The target is a Phd/YefM family antitoxin from a type II toxin-antitoxin system of Acidocella.

Target sequence: MRKISKSQFKPRALELFREVEATGQPLIITDNGTPTLEIRPYAPPHTSPLDALRGSVLFFAPPEDTQG

Starting minibinder, the first reference: SFALEAFRDFARYVREESPGPFVIDFGFDENGEETLDIYLYRDENGRLMMEILRASDSEEISRFIRMVEREFEEVVN

Predicted complex (target, then binder):
Amino acid sequence: MRKISKSQFKPRALELFREVEATGQPLIITDNGTPTLEIRPYAPPHTSPLDALRGSVLFFAPPEDTQG
Amino acid sequence: SFALEAFRDFARYVREESPGPFVIDFGFDENGEETLDIYLYRDENGRLMMEILRASDSEEISRFIRMVEREFEEVVN
Repeated sequence: MRKISKSQFKPRALELFREVEATGQPLIITDNGTPTLEIRPYAPPHTSPLDALRGSVLFFAPPEDTQG
Repeated sequence: SFALEAFRDFARYVREESPGPFVIDFGFDENGEETLDIYLYRDENGRLMMEILRASDSEEISRFIRMVEREFEEVVN
């Protein structure tokens, strides 16, 4: 788990987004030592990715379902 | 507002550098009391889309969502 201050994050934001996407490691941004923001790649919280996108449903699994 | 600037940079990253579907969460508060998950993805035409999932209905989160939607509109336009 990686923690970085707001001031360290701001000038390196795009570089840090690349790192998160490439490594899968969450990044926690702190304000004076207190966590205020977390950036992480997608992590499925359910057994069904469909539920995660539309209030718990991921987009990629059922493209035909997007109308509802 | 640091969170809004972070979102703007994130949206630009996805638009310009991420070649495929990419979903990233902004989780706020390790105790999970006030969290906001923001998903950026591309539709079948390659257009950048956003879905926002919130854990609470608080006024602070609602206000932040409106500002996020405005920043996203500027990125895609």

Nothing here has been tested in the lab: the structures and all effects on binding are a model's predictions.

## Mutant 1: D37S/L53M

What does it do to change two strand residues at the edge of the interface? The binder's D37 grazes target R40, and its L53 grazes the target's own L53.

Predicted affinity is essentially unchanged, so the reference stays. The binder shifts, neither new side chain finds a lasting partner, and binder E51 leaves target L53. These peripheral contacts seem to count for little.

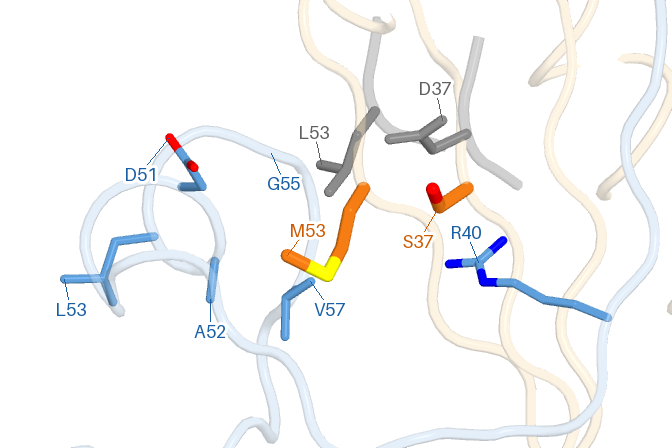
D37S/L53M near target R40 and L53, with old side chains gray, new ones orange and target residues blue. These views use one predicted model apiece and draw its polar contacts as dashes; the description keeps to bonds found in a majority of the models.

## Mutant 2: E5D/Y13R

Can the first helix take a shorter acid and an arginine? Binder E5 only brushes target K10, while Y13 rests against target F17 and R18 and hydrogen-bonds to E21.

The mutant is expected to be a weaker binder, and the model cannot place it reliably. One plausible cause is that arginine removes an aromatic partner for target F17 while putting positive charge beside R18.

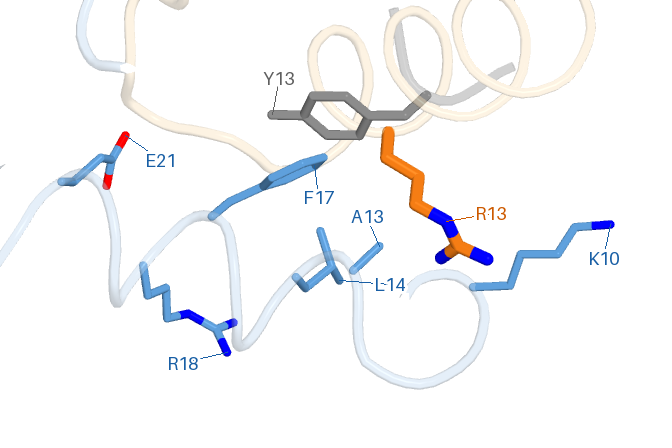
Y13R beside target F17, R18 and E21.

## Mutant 3: D37E/R42N

How do two polar replacements in the second strand fare? Binder D37 makes glancing contact with target R40, and binder R42 has no regular partner on the target.

Predicted affinity decreases, and the bound arrangement becomes uncertain. Such sparse contacts do not explain the loss.

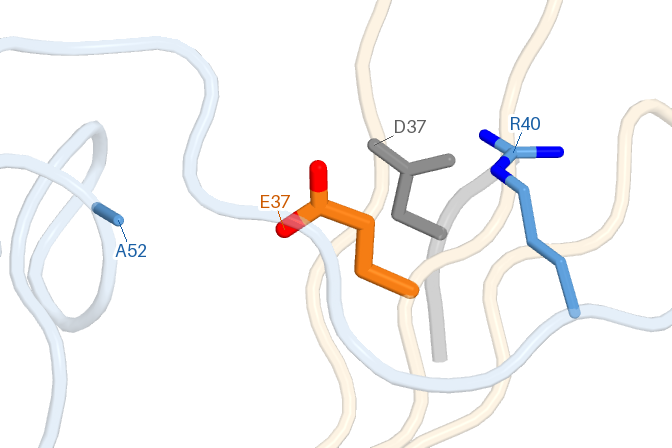
D37E near target R40, overlaid on the reference pose.

## Mutant 4: F2E/Y41W

What if one ring becomes an acid and another grows? Binder F2 nestles among target K6, F9, I29 and L37, whereas Y41 hardly reaches target L53.

The pair is computed to be unfavorable, with no dependable structure for the complex. Despite the nearby lysine, the site around F2 is largely hydrophobic and probably suits a carboxylate poorly, though the tryptophan may contribute too.

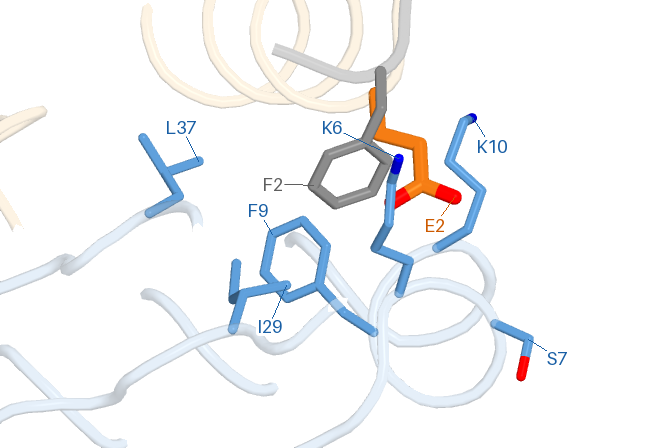
F2E among target K6, F9, I29 and L37, overlaid on the reference pose.

## Mutant 5: F22K/V23F

Can the first strand's phenylalanine move along one place, leaving a lysine behind? Binder F22 lies against target E21, and V23 against target Y42.

Predicted affinity drops, and no clear docking emerges. Lysine could in principle pair with target E21, but that may not repay the lost nonpolar surface. Replacing valine also removes a branched residue that favors strands.

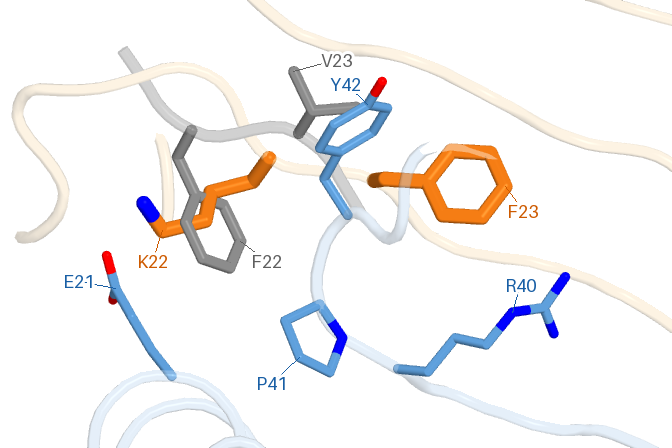
F22K/V23F near target E21 and Y42, overlaid on the reference pose.

## Mutant 6: Y13F/D25T

What happens when a hydroxyl and a charge go together? Binder Y13 hydrogen-bonds to target E21 while touching F17 and R18, and binder D25 forms a salt bridge with target R40.

A weaker binder is expected, and its placement is unsure. Phenylalanine cannot make the tyrosine's hydrogen bond, nor threonine a salt bridge, but this mutant cannot tell us which replacement matters.

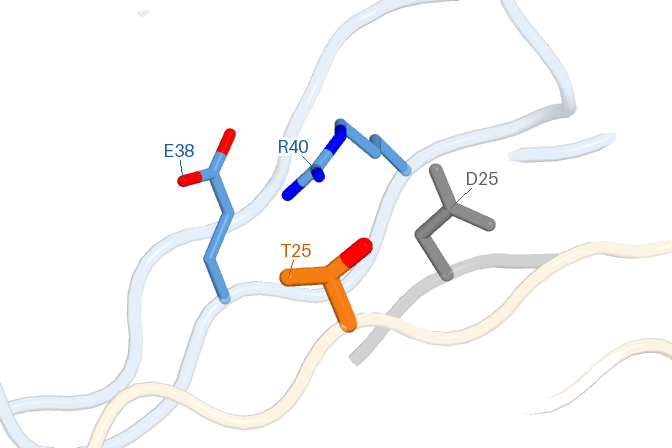
D25T beside target E38 and R40, overlaid on the reference pose.

## Mutant 7: A6D/D37L/R42Y

Does it help to add an acid to the helix and take two charges off the second strand? Binder A6 lightly touches target F9, F17 and L37. Binder D37 skims target R40, and R42 has no stable contact.

The combination is computed to be unfavorable and yields no trustworthy pose. Aspartate at position 6 is a reasonable suspect, since it would have to shed water among hydrophobic neighbors.

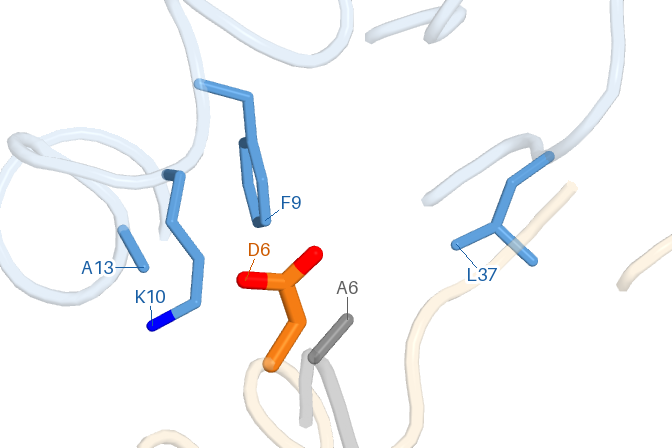
A6D facing target F9 and L37, overlaid on the reference pose.

## Mutant 8: F26L/F28R/E51A

Can the binder spare two rings and a glutamate? Its F26 leans on target L37, F28 just reaches target T36, and E51 meets target L53.

Predicted affinity falls, leaving the binding geometry unresolved. Mutant 1 loses the E51 contact at no evident cost, which points tentatively toward the missing rings.

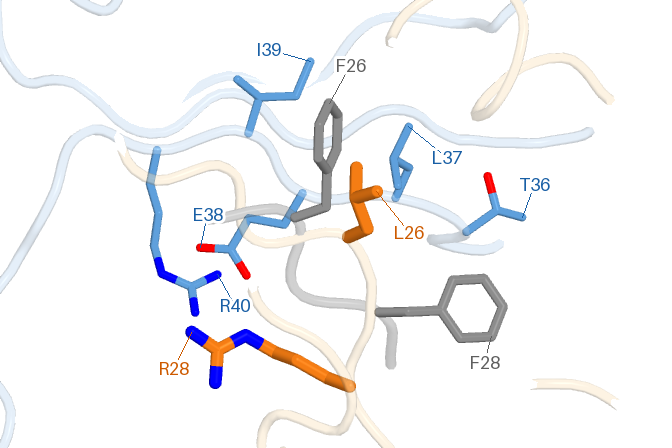
F26L/F28R near target T36 and L37, overlaid on the reference pose.

## Mutant 9: F22H/F28N/R42M

What about polar replacements for two phenylalanines, plus a methionine? Binder F22 contacts target E21, F28 brushes target T36, and R42 has no persistent partner.

This is expected to be a weaker binder, for which the model settles on no convincing complex. As in mutant 5, position 22 becomes more polar, so a preference for nonpolar surface there is possible.

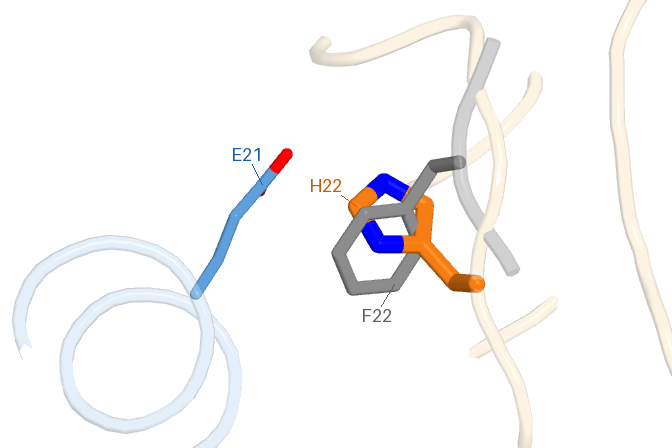
F22H beside target E21, overlaid on the reference pose.

## Mutant 10: F2I/E5L

Will aliphatic side chains serve at the start of the helix? Binder F2 sits among target K6, F9, I29 and L37, and E5 grazes target K10.

Predicted affinity declines, and the pose is unreliable. Isoleucine may be too short to cover what the flat ring covers, while leucine gives up any attraction to target K10.

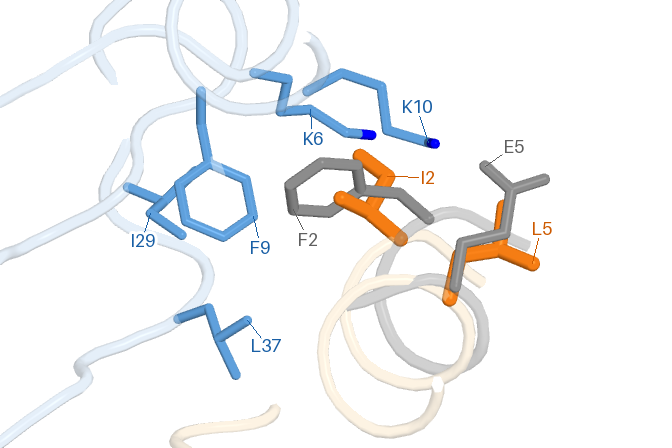
F2I/E5L near target F9, K10 and I29, overlaid on the reference pose.

## Mutant 11: D25T/G27F

What do a threonine and a phenylalanine do in the first strand? Binder D25 holds the salt bridge to target R40, and G27 makes no consistent contact.

Predicted affinity increases greatly, and this mutant becomes the reference. In a shifted pose, F27 lies across target P35, T36, L37 and E38 and makes a backbone hydrogen bond with T36. T25 pairs its backbone with that of target E38 and also hydrogen-bonds to R40. Elsewhere, binder F2 gains target K10 and Y13 gains target L14, while E51 loses target L53.

Both new residues favor strands more than the old ones, so they probably help the binder pair with the target's strand, with the ring adding buried surface. D25T also appears in mutant 6, so it is no guarantee of a gain.

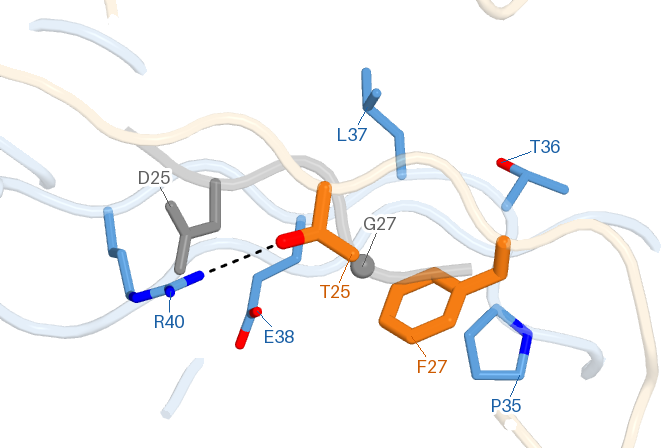
D25T/G27F along target P35 to E38 and R40, with the earlier binder overlaid on the mutant's pose.

## Mutant 12: Y13K/T25F

Can the helix give up a ring while the strand gains one? Binder Y13 now touches target L14, F17 and R18 and hydrogen-bonds to E21. Binder T25 bonds to target E38 and R40.

The mutant is expected to be a much weaker binder and has no well-defined position on the target. Lysine likely shares arginine's difficulty beside target R18, and phenylalanine offers no polar side chain to target E38 or R40.

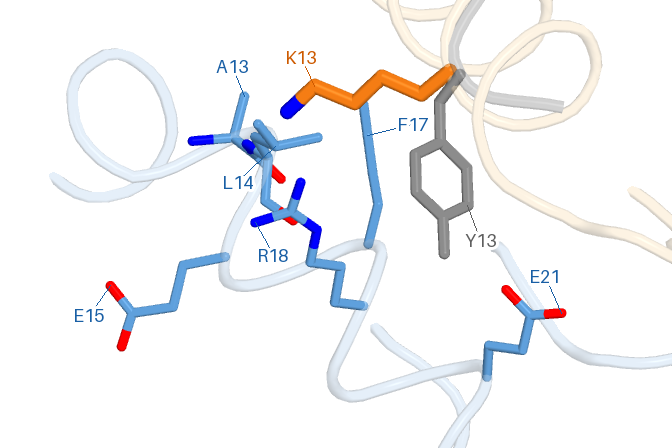
Y13K near target L14, F17, R18 and E21, overlaid on the reference pose.

## Mutant 13: F10L/F22L

How do leucines compare with two phenylalanines? Binder F10 presses against target F17 and I39, and F22 against target E21, R40 and P41.

The change is computed to be favorable and is carried into the new reference. L10 keeps both partners, while L22 keeps only target E21. Binder F2 picks up target L37 and Y13 settles against target E21, although T25 loses its hydrogen bond to target R40. Smaller side chains that remain hydrophobic may let the helix seat more closely.

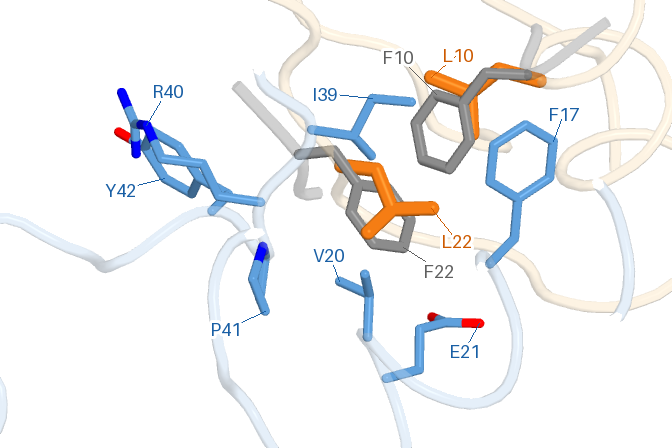
F10L/F22L beside target F17, E21 and I39.

## Mutant 14: Y13W/F27N

What follows from enlarging one ring and making another site polar? Binder Y13 contacts target L14, F17, R18 and E21, and F27 covers target P35 through E38.

Predicted affinity decreases sharply, with no credible docking. Tryptophan may not reproduce the tyrosine's fit or its bond to target E21. Asparagine offers less surface than phenylalanine and is a poorer strand former.

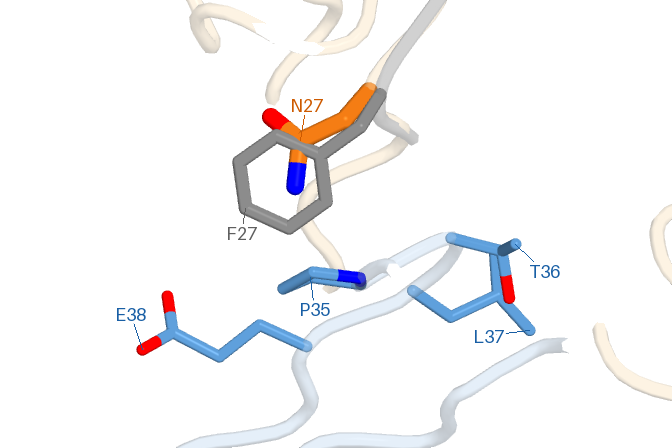
F27N over target P35 to E38, overlaid on the reference pose.

## Mutant 15: F2Y/L10I/G20R

How do two conservative replacements combine with an arginine in the loop? Binder F2 contacts target K6, F9, K10, I29 and L37. L10 meets target F17 and I39, and G20 skims target E21.

The trio is computed to be strongly unfavorable. Y2 loses target K10 and L37, while I10 keeps the leucine's partners. R20 hydrogen-bonds to target E21 and touches P41, but binder Y13 and S18 both lose their bonds to E21, and A6 leaves target F9. Fresh contacts from binder P19, L22 and T25 apparently cannot make up for a less well seated helix.

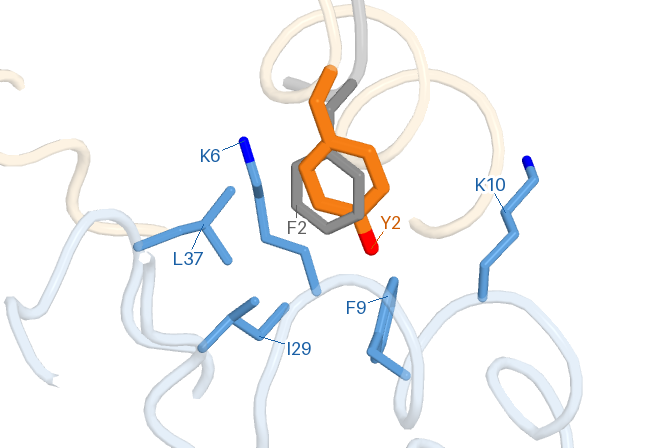
F2Y among target K6, F9, K10, I29 and L37.

## Mutant 16: S18F/L22Y/F27W

Is there room for three bigger aromatic side chains? Binder S18 hydrogen-bonds to target E21, L22 rests on the same glutamate, and F27 spans target P35 through E38.

A far weaker binder is expected, and the model is unsure where it sits. S18F removes a hydrogen-bonding hydroxyl, and the combined bulk may crowd the interface.

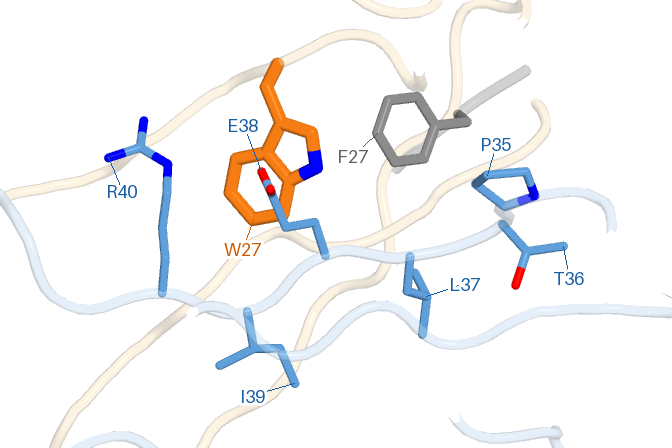
F27W by target P35 to E38, overlaid on the reference pose.

## Mutant 17: A3P/P21A/Y39L

What if one proline is added, another removed and a tyrosine trimmed to leucine? Binder A3 grazes target L37. Binder P21 and Y39 both lie against target Y42, with P21 also making a backbone hydrogen bond to it.

Predicted affinity increases, making this the reference. The new residues keep those contacts, and binder P19 now touches target E21. So small a change in contacts hardly explains the gain. Backbone effects are possible, since proline is often comfortable in a helix's first turn and alanine may relax the loop entering the strand.

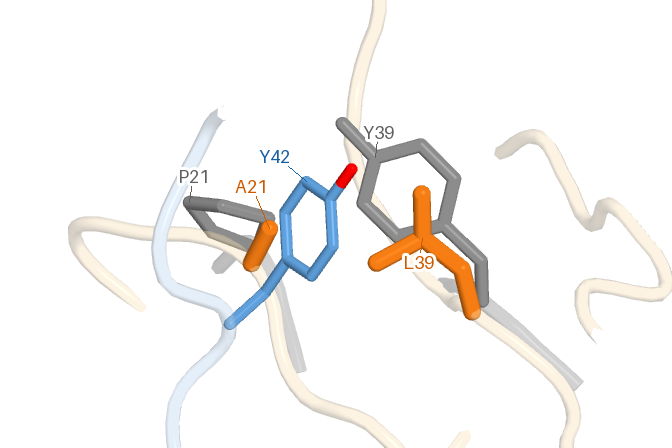
P21A/Y39L around target Y42.

## Mutant 18: A21G/L22R

How does a glycine followed by an arginine fare here? Binder A21 touches target Y42 and bonds to its backbone, while L22 contacts target E21 and P41.

The pair is computed to be unfavorable. R22 keeps both partners and adds a salt bridge to target E21, but G21 retains only the backbone bond. The pose shifts, and target E21 loses its packing with binder Y13 and P19 and its hydrogen bond to S18. The salt bridge may compete with that network, or glycine may loosen the loop.

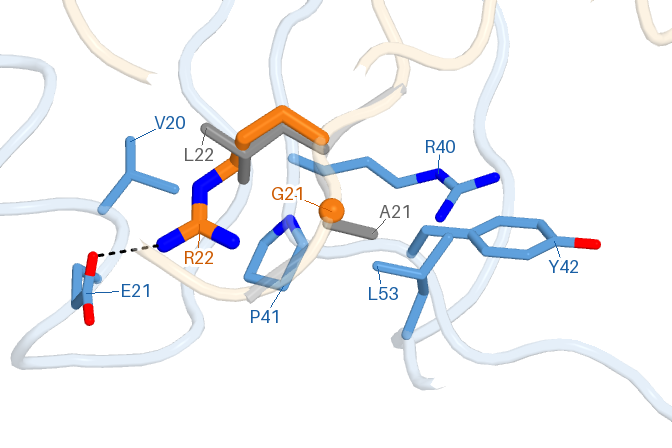
A21G/L22R near target E21, P41 and Y42, with the earlier binder overlaid on the mutant's pose.

## Mutant 19: D9I/L22Y/L39F

What does extra nonpolar and aromatic surface bring? Binder D9 lies against target F17, L22 against target E21 and P41, and L39 against target Y42.

Predicted affinity decreases. I9 adds target A13, Y22 touches target V20 and P41 and hydrogen-bonds to E21, and F39 keeps target Y42. Binder E5 even gains a salt bridge to target K10. However, binder Y13 no longer packs against target E21, nor binder L53 against target Y42, so the larger rings may be displacing useful neighbors.

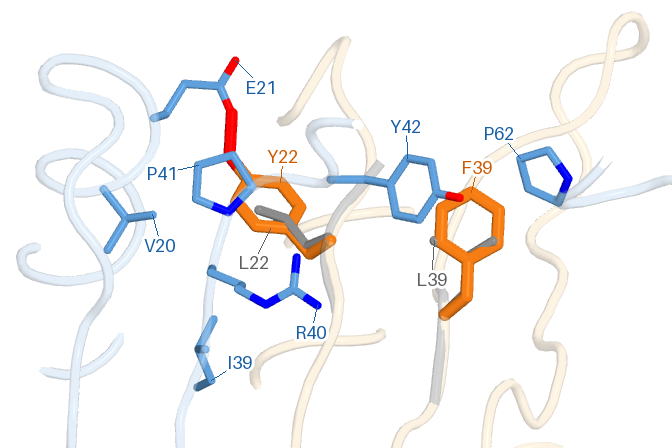
L22Y/L39F near target V20, E21, P41 and Y42, with the earlier binder overlaid on the mutant's pose.

## What this target wants

The best design is mutant 17, which is expected to be a much stronger binder than the start and carries A3P/F10L/P21A/F22L/D25T/G27F/Y39L.

Its sequence: SFPLEAFRDLARYVREESPGALVITFFFDENGEETLDILLYRDENGRLMMEILRASDSEEISRFIRMVEREFEEVVN

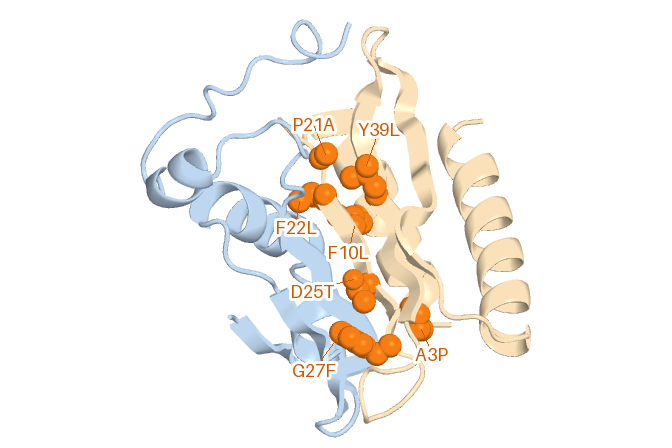
The whole final complex, with the target pale blue, the binder pale orange and side chains that differ from the start as orange spheres.

The predictions favor a binder that pairs with the target's strand and lays a helix against its helical face. Every mutant combines replacements, so preferences at single positions remain inferences.

Along the paired stretch, binder A21, V23, T25 and F27 make backbone hydrogen bonds with target Y42, R40, E38 and T36, respectively. The favored pattern has branched strand formers at 23 to 25, phenylalanine at 27, and modest nonpolar side chains at 21 and 39 around target Y42.

On the helix, the predictions favor phenylalanine at 2 against target F9, I29 and L37, a small nonpolar residue at 6, leucine at 10, and tyrosine at 13 to cover target F17 and bond to E21. Serine at 18 and leucine at 22 help surround that glutamate.

They argue against charge at binder positions 2, 6 and 13, against even similar rings at 2, 13 and 27, and against bulky or basic residues around target E21, where new bonds tend to come at the expense of existing contacts.